The target was the HTH-type transcriptional repressor YtrA from Actinomycetota.

Target sequence: MLIRIDTNSSVPLFEQITSALRRAIADGSLPGGSPLPPARELAEGLEVNMHTVLRAYQILCAEDLVNMRRGRGAYVSDNHPDSRALIIEQVQGLVLQAKRLGFNSDEVVELIKGAMA

Starting minibinder sequence: QSEEEKEIEILEDEIKSILEEAEKIVKENDDEENLNLVLFYFEYLESQDIESVEEWEEMLEDVREFYNEILEEIEQ

The two are predicted to dock like this:
Amino acid sequence: MLIRIDTNSSVPLFEQITSALRRAIADGSLPGGSPLPPARELAEGLEVNMHTVLRAYQILCAEDLVNMRRGRGAYVSDNHPDSRALIIEQVQGLVLQAKRLGFNSDEVVELIKGAMA
Amino acid sequence: QSEEEKEIEILEDEIKSILEEAEKIVKENDDEENLNLVLFYFEYLESQDIESVEEWEEMLEDVREFYNEILEEIEQ
């Protein structure tokens, strides 16, 4: 798996790493059960601080796209990770546009609830 | 208990101490985002399958760098 980052971008490095990994999960290039590299190894390969990689892994765990187990490290969830990653990507696109248009979170939540009814 | 196992325990204790200090500092500053990251780092360490002194020494260096990054974000 190849991750490319742009140190000249206004997007924080941890968000670039998170998005790249989420995309790989969504398109199936990182299938369920796949191990993620040790954070130090990825940080060295991307020439970023380990703090940056840990933050990316923490976000992916909070999204239930990545699990951790004692002795196994971090790995891609076995529970429909590609479908979940796709939905999360769509949600993030919606949130970005909603913020640009001046919607607050309560307004977005109510729109989503109505659409799913 | 081997000499290597004793050395690993010392390294592991120091790592834990540094992370506990980081947790204290981020709590004192109401930094919820970094608090969640420190707590995640504890979980991350438990997930790792490392056994050599050299690997633990590398982890200690990483945890020290992490701690310094926390201090820089909080610095007043």

All structures and binding outcomes described here were predicted by computation, and none was measured in an assay.

When F40L/Y44W/E69R was introduced, the predicted complex was far weaker than that of the starting design. On the binder's second helix, Phe40 had lain against target Leu54, Tyr57, Gln58, Cys61 and Met68, while Tyr44 had contacted target Ala39, Leu54 and Met68 and hydrogen-bonded to the Ala39 backbone. Glu69, on the third helix, had hydrogen-bonded to target Asn49. The mutant could not be placed reliably, so the effects of shrinking one aromatic residue, enlarging another and reversing a charge could not be separated.

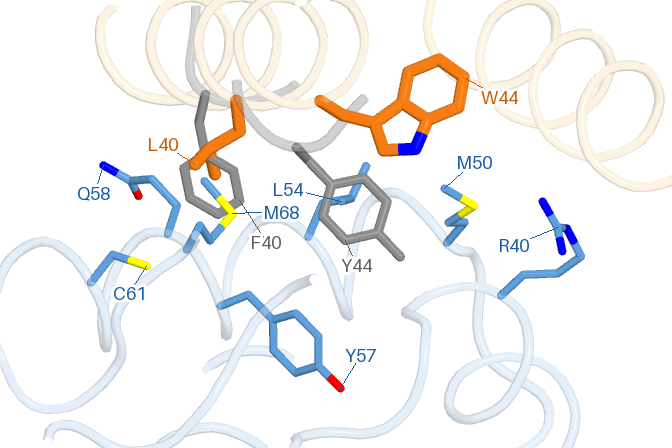
Y44W and F40L, overlaid on the earlier pose near target Met50, Leu54, Tyr57 and Met68, with old side chains gray, new ones orange and target residues blue. In every panel, a dashed line is a polar contact in that particular model; the text follows the consensus of the predictions, so the two can differ.

Mutant Y44I/Q48L showed greatly diminished predicted binding, and its position on the target was uncertain. The binder's loop residue Gln48 had only grazed target Pro38 and Gly73. The likelier cause was therefore isoleucine at 44, which had neither the reach of tyrosine nor a hydroxyl for hydrogen bonding.

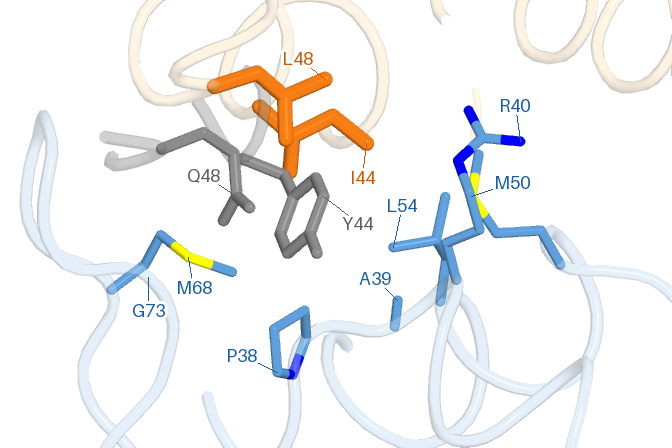
Y44I and Q48L near target Pro38, Ala39, Leu54, Met68 and Gly73.

The binder bearing F40V/Y41A was predicted to underperform the running best by a wide margin. Val40 retained only target Gln58 and Met68 as partners. Tyr41 had covered target Met50 and Leu54, whereas Ala41 scarcely reached Leu54. Binder Ser47 also lost its backbone hydrogen bond to target Arg72. New polar contacts from binder Asn34 and Glu73 to target Arg55 apparently could not offset the loss of hydrophobic burial.

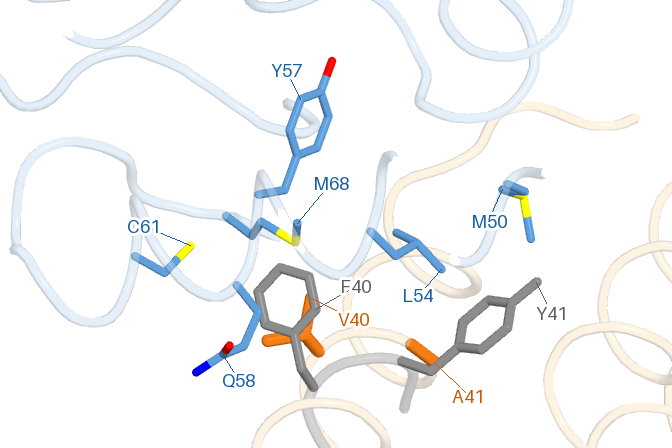
F40V and Y41A near target Met50, Leu54, Tyr57, Gln58 and Met68.

With L37A/E43L, the modelled complex was much weaker. Leu37, on the second helix, had rested against target His51, Leu54 and Arg55, and alanine held none of them steadily. Leu43 made fuller contact with target Met68 than glutamate had, but binder Ser47 and Asp49 lost contacts with target Arg72 and Gly71, respectively. Removing the contacts at 37 without replacement was a plausible cause, although it was not tested alone.

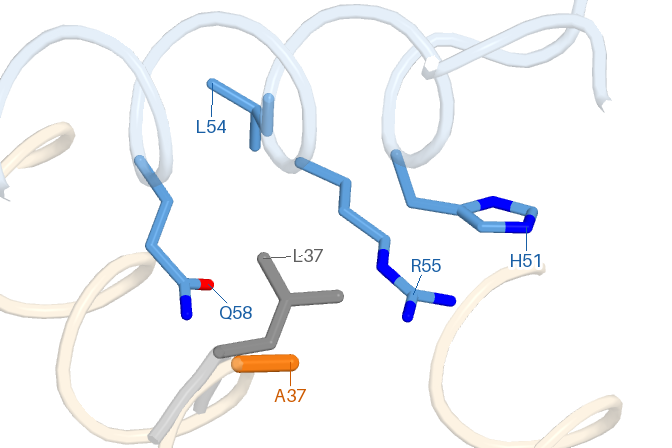
L37A near target His51, Leu54, Arg55 and Gln58.

In mutant L37K/F40D/E65Q, predicted binding was sharply diminished and no dependable binding mode emerged. Lysine at 37 would have brought a positive charge near target Arg55, and aspartate at 40 a negative charge onto a largely nonpolar patch. Either could have been costly. Glu65, on the third helix, had only brushed target Asn49 and seemed less likely to matter.

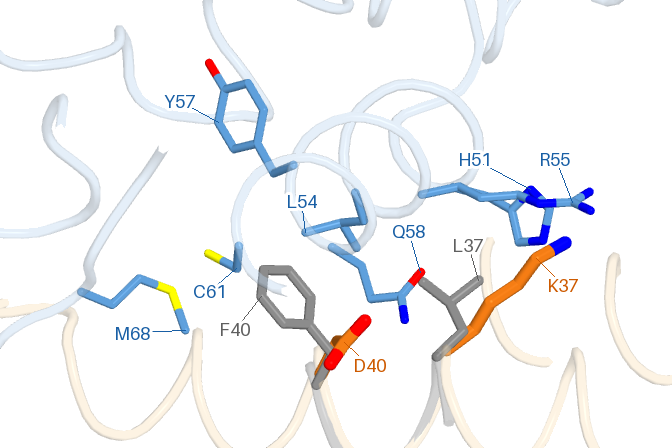
F40D and L37K, overlaid on the earlier pose near target Leu54, Arg55, Tyr57 and Met68.

The binder bearing Y44K/M59L/E69D fell far short of the running best in predicted binding, and its placement was unresolved. Binder Met59 had made no lasting target contact, and aspartate at 69 shortened the partner of target Asn49. Suspicion fell mainly on Lys44, which put a flexible, charged chain where a ring had met target Leu54 and Met68.

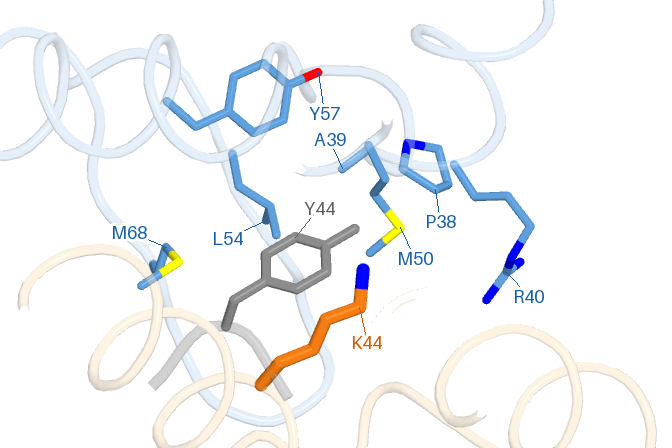
Y44K, overlaid on the earlier pose near target Ala39, Leu54 and Met68.

When E46D/D49G/E69D was introduced, the predicted complex was essentially no different in strength. Asp46, late in the second helix, turned a marginal contact with target Arg70 into a salt bridge. Gly49 gave up the binder loop's contact with target Gly71, and Asp69 lost the hydrogen bond to target Asn49, remaining only loosely near it and His51. The gain and losses may have cancelled, or each may have been small.

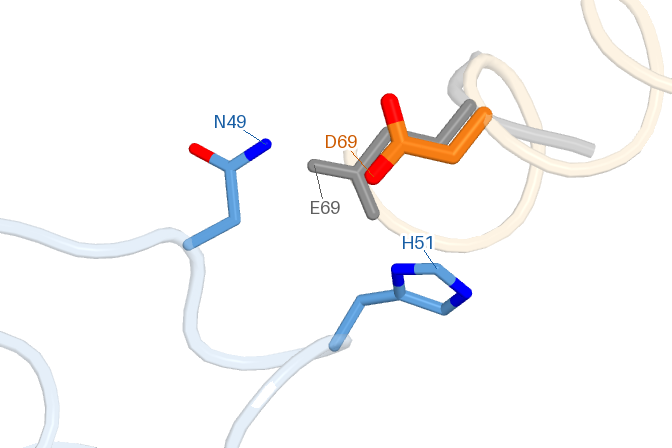
E69D near target Asn49 and His51.

Mutant L37D preserved predicted binding. Aspartate gave up leucine's contact with target Leu54, but hydrogen-bonded to target His51 and formed a salt bridge with Arg55. Binder Tyr41 meanwhile lost contact with target Met50. Position 37 thus appeared to border both nonpolar and basic groups, and could be served by either leucine or a complementary acid. The starting design remained the running best.

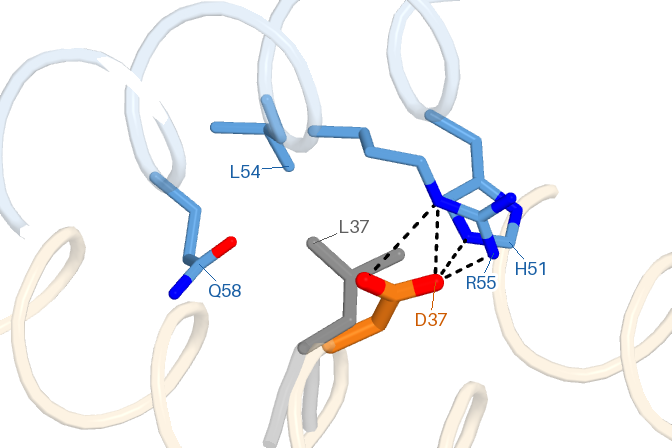
L37D near target His51, Leu54, Arg55 and Gln58.

The binder bearing Y41F was predicted to outperform the running best, and replaced it. Phenylalanine contacted target Met50 and Leu54 just as tyrosine had, so the contacts alone did not explain the gain. The tyrosine had made no hydrogen bond to the target, and removing its hydroxyl may have made the ring easier to bury.

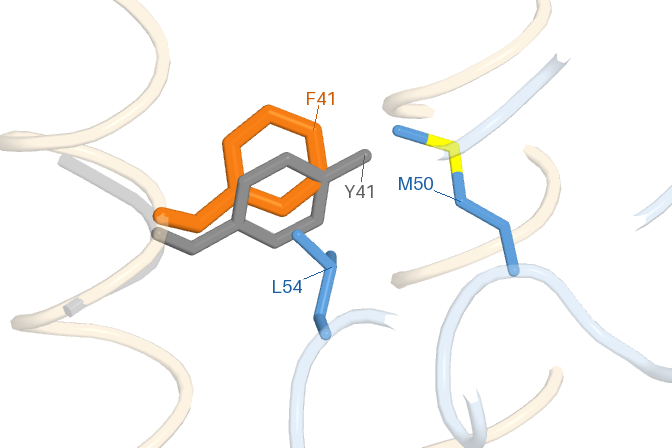
Y41F near target Met50 and Leu54.

When Y44F was introduced into this new background, the modelled complex was weaker. The ring kept target Ala39, Leu54 and Met68 and added Met50, but the hydrogen bond to the Ala39 backbone was lost. Several contacts elsewhere also shifted. Unlike the hydroxyl at 41, this one had a partner, which probably explained why the same chemical change had the opposite effect.

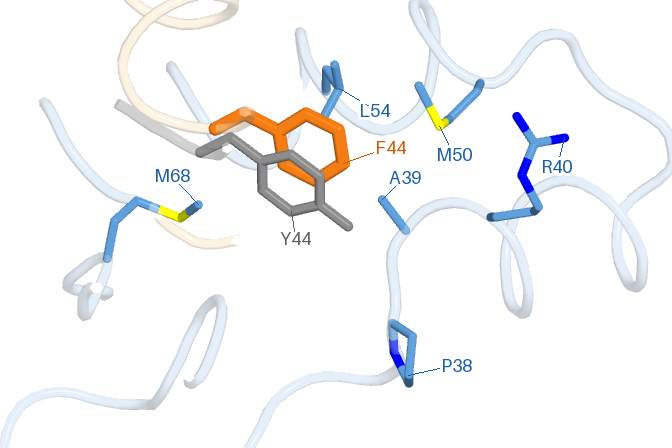
Y44F near target Ala39, Met50, Leu54 and Met68.

In mutant E54D, predicted binding was preserved. Neither glutamate nor aspartate at this position of the binder's third helix engaged the target steadily, and the charge was unchanged. Glu54 was retained.

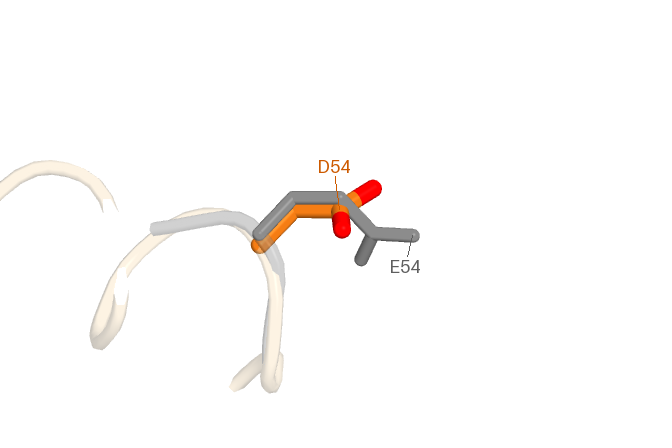
E54D, with no target residue close enough to be drawn.

The binder bearing D49N was predicted to perform like the running best. Asparagine lay against target Gly71 as aspartate had, suggesting that this loop contact did not depend on charge. The change was not carried forward.

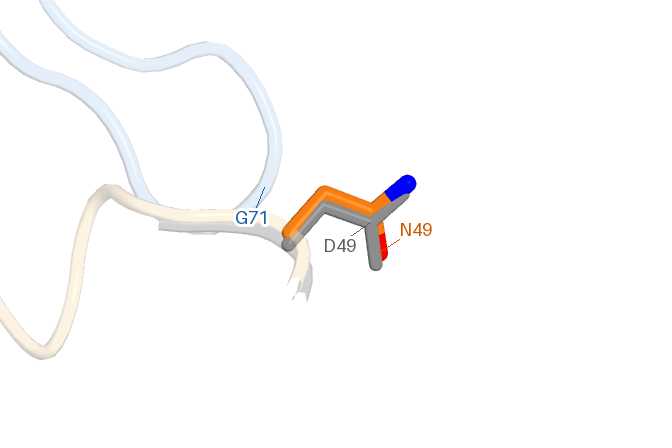
D49N near target Gly71.

With E58Y/D62Q, the predicted complex was tighter, and the mutant became the running best. Both acids, on the third helix, had formed salt bridges with target Arg40. Tyr58 instead lay against Arg40 and Met50 of the target, while Gln62 contacted Met50 and hydrogen-bonded to its backbone. Binder Glu54 took over the pairing with Arg40. Binder Tyr44 and Met59 also reached Met50, although Phe41 lost it. The pair may have helped by improving burial around Met50 while leaving Arg40 a charged partner, but neither change was tested separately.

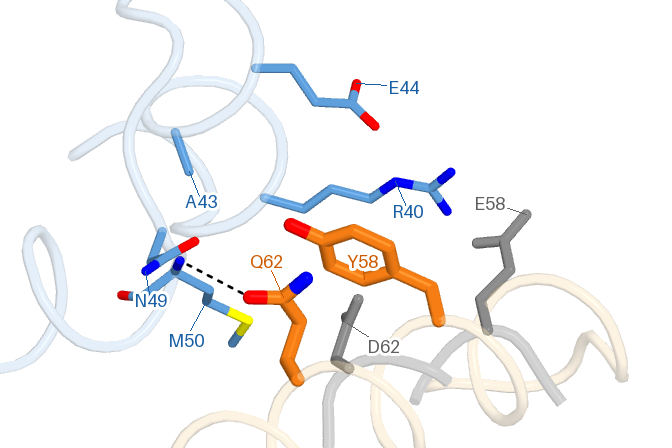
D62Q and E58Y near target Arg40, Asn49 and Met50.

Mutant F40V/E54Y showed severely diminished predicted binding and could not be positioned with confidence. Valine again removed the ring that spanned the target surface from Leu54 to Met68, and tyrosine removed the acid now paired with target Arg40. The result agreed with the earlier losses involving position 40, though both changes could have contributed.

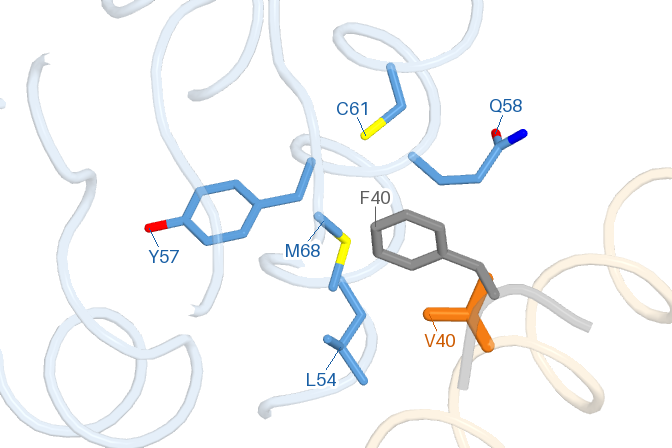
F40V near target Leu54, Tyr57, Gln58, Cys61 and Met68.

The binder bearing E3P/E65I/E69D outperformed the running best in predicted binding and was carried forward. Position 3, in the first helix, had no steady target contact before or after. Ile65 settled against target Asn49, which glutamate had hardly reached. Glu69 had hydrogen-bonded to both Asn49 and His51 in this background, and Asp69 kept the bond to His51. Binder Glu46 gained a salt bridge with target Arg70. Closer packing at 65 was a plausible source of the gain, but no change was isolated.

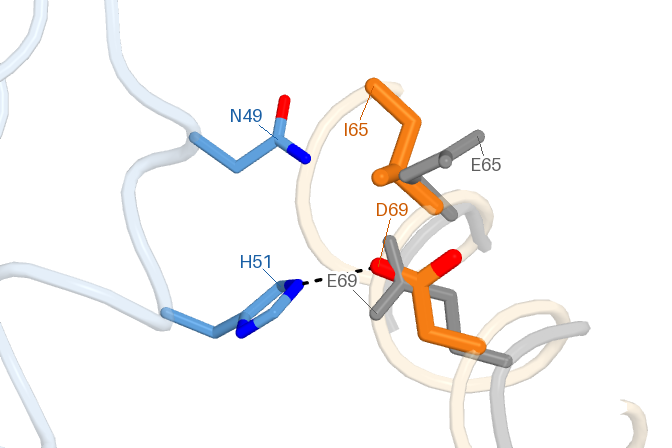
E69D and E65I near target Asn49 and His51.

When S47P was introduced, the modelled complex was far weaker. Ser47, at the end of the second helix, had made backbone-to-backbone hydrogen bonds with target Gly71 and Gly73. Proline lost these and contacted target Arg70 instead. Its missing amide hydrogen and constrained backbone probably prevented the pairing.

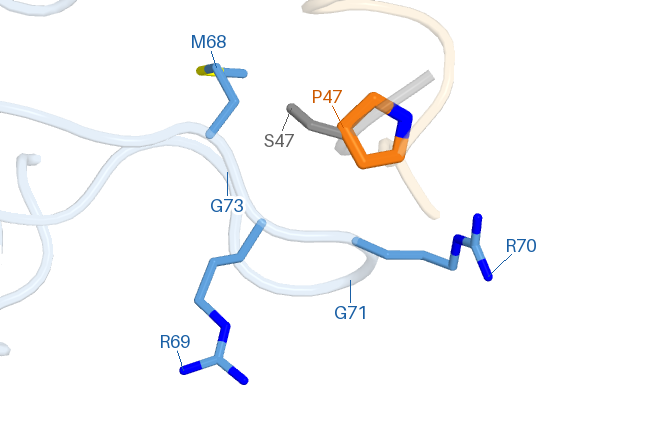
S47P near target Arg70, Gly71 and Gly73.

The best design overall carried E3P/Y41F/E58Y/D62Q/E65I/E69D. It was predicted to bind far better than the starting design, and its interface was modelled with confidence.

Final sequence: QSPEEKEIEILEDEIKSILEEAEKIVKENDDEENLNLVLFFFEYLESQDIESVEEWEYMLEQVRIFYNDILEEIEQ

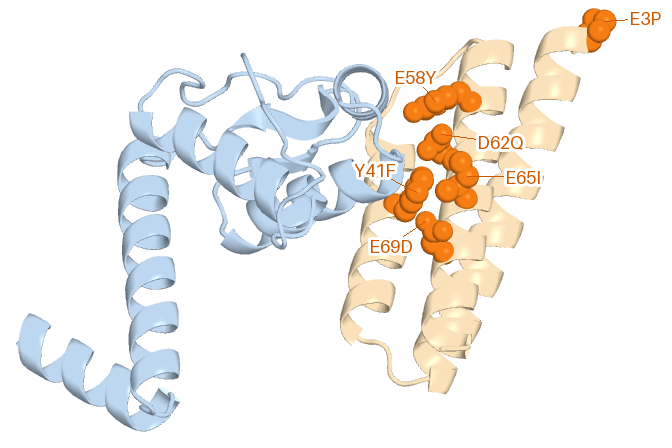
The final complex, with the target pale blue, the binder pale orange and the side chains that differ from the start as orange spheres.

Taken together, the predictions favored an aromatic core on the binder's second helix. Phe40 covered the target patch formed by Leu54, Tyr57, Gln58, Cys61 and Met68, phenylalanine was preferred to tyrosine at 41 beside target Leu54, and Tyr44 supplied both a ring and a hydrogen bond to the target's Ala39 backbone. Position 37 accepted leucine or aspartate, and position 47 favored a backbone able to pair with target Gly71 and Gly73.

On the third helix, the predictions favored Tyr58 with Gln62 around target Arg40 and Met50, and the combination containing Ile65 and Asp69 beside target Asn49 and His51, where binder Phe66 also lay. Binder Glu33, Glu46 and Glu54 paired with target Arg55, Arg70 and Arg40, respectively, while position 49 was tolerant. Proline at 47 and loss of the hydroxyl at 44 were each disfavored alone. Smaller or charged residues at 40, non-aromatic residues or tryptophan at 44, alanine at 37 or 41, and positive charges at 37 or 69 were also best avoided, although the evidence against them came only from combined changes.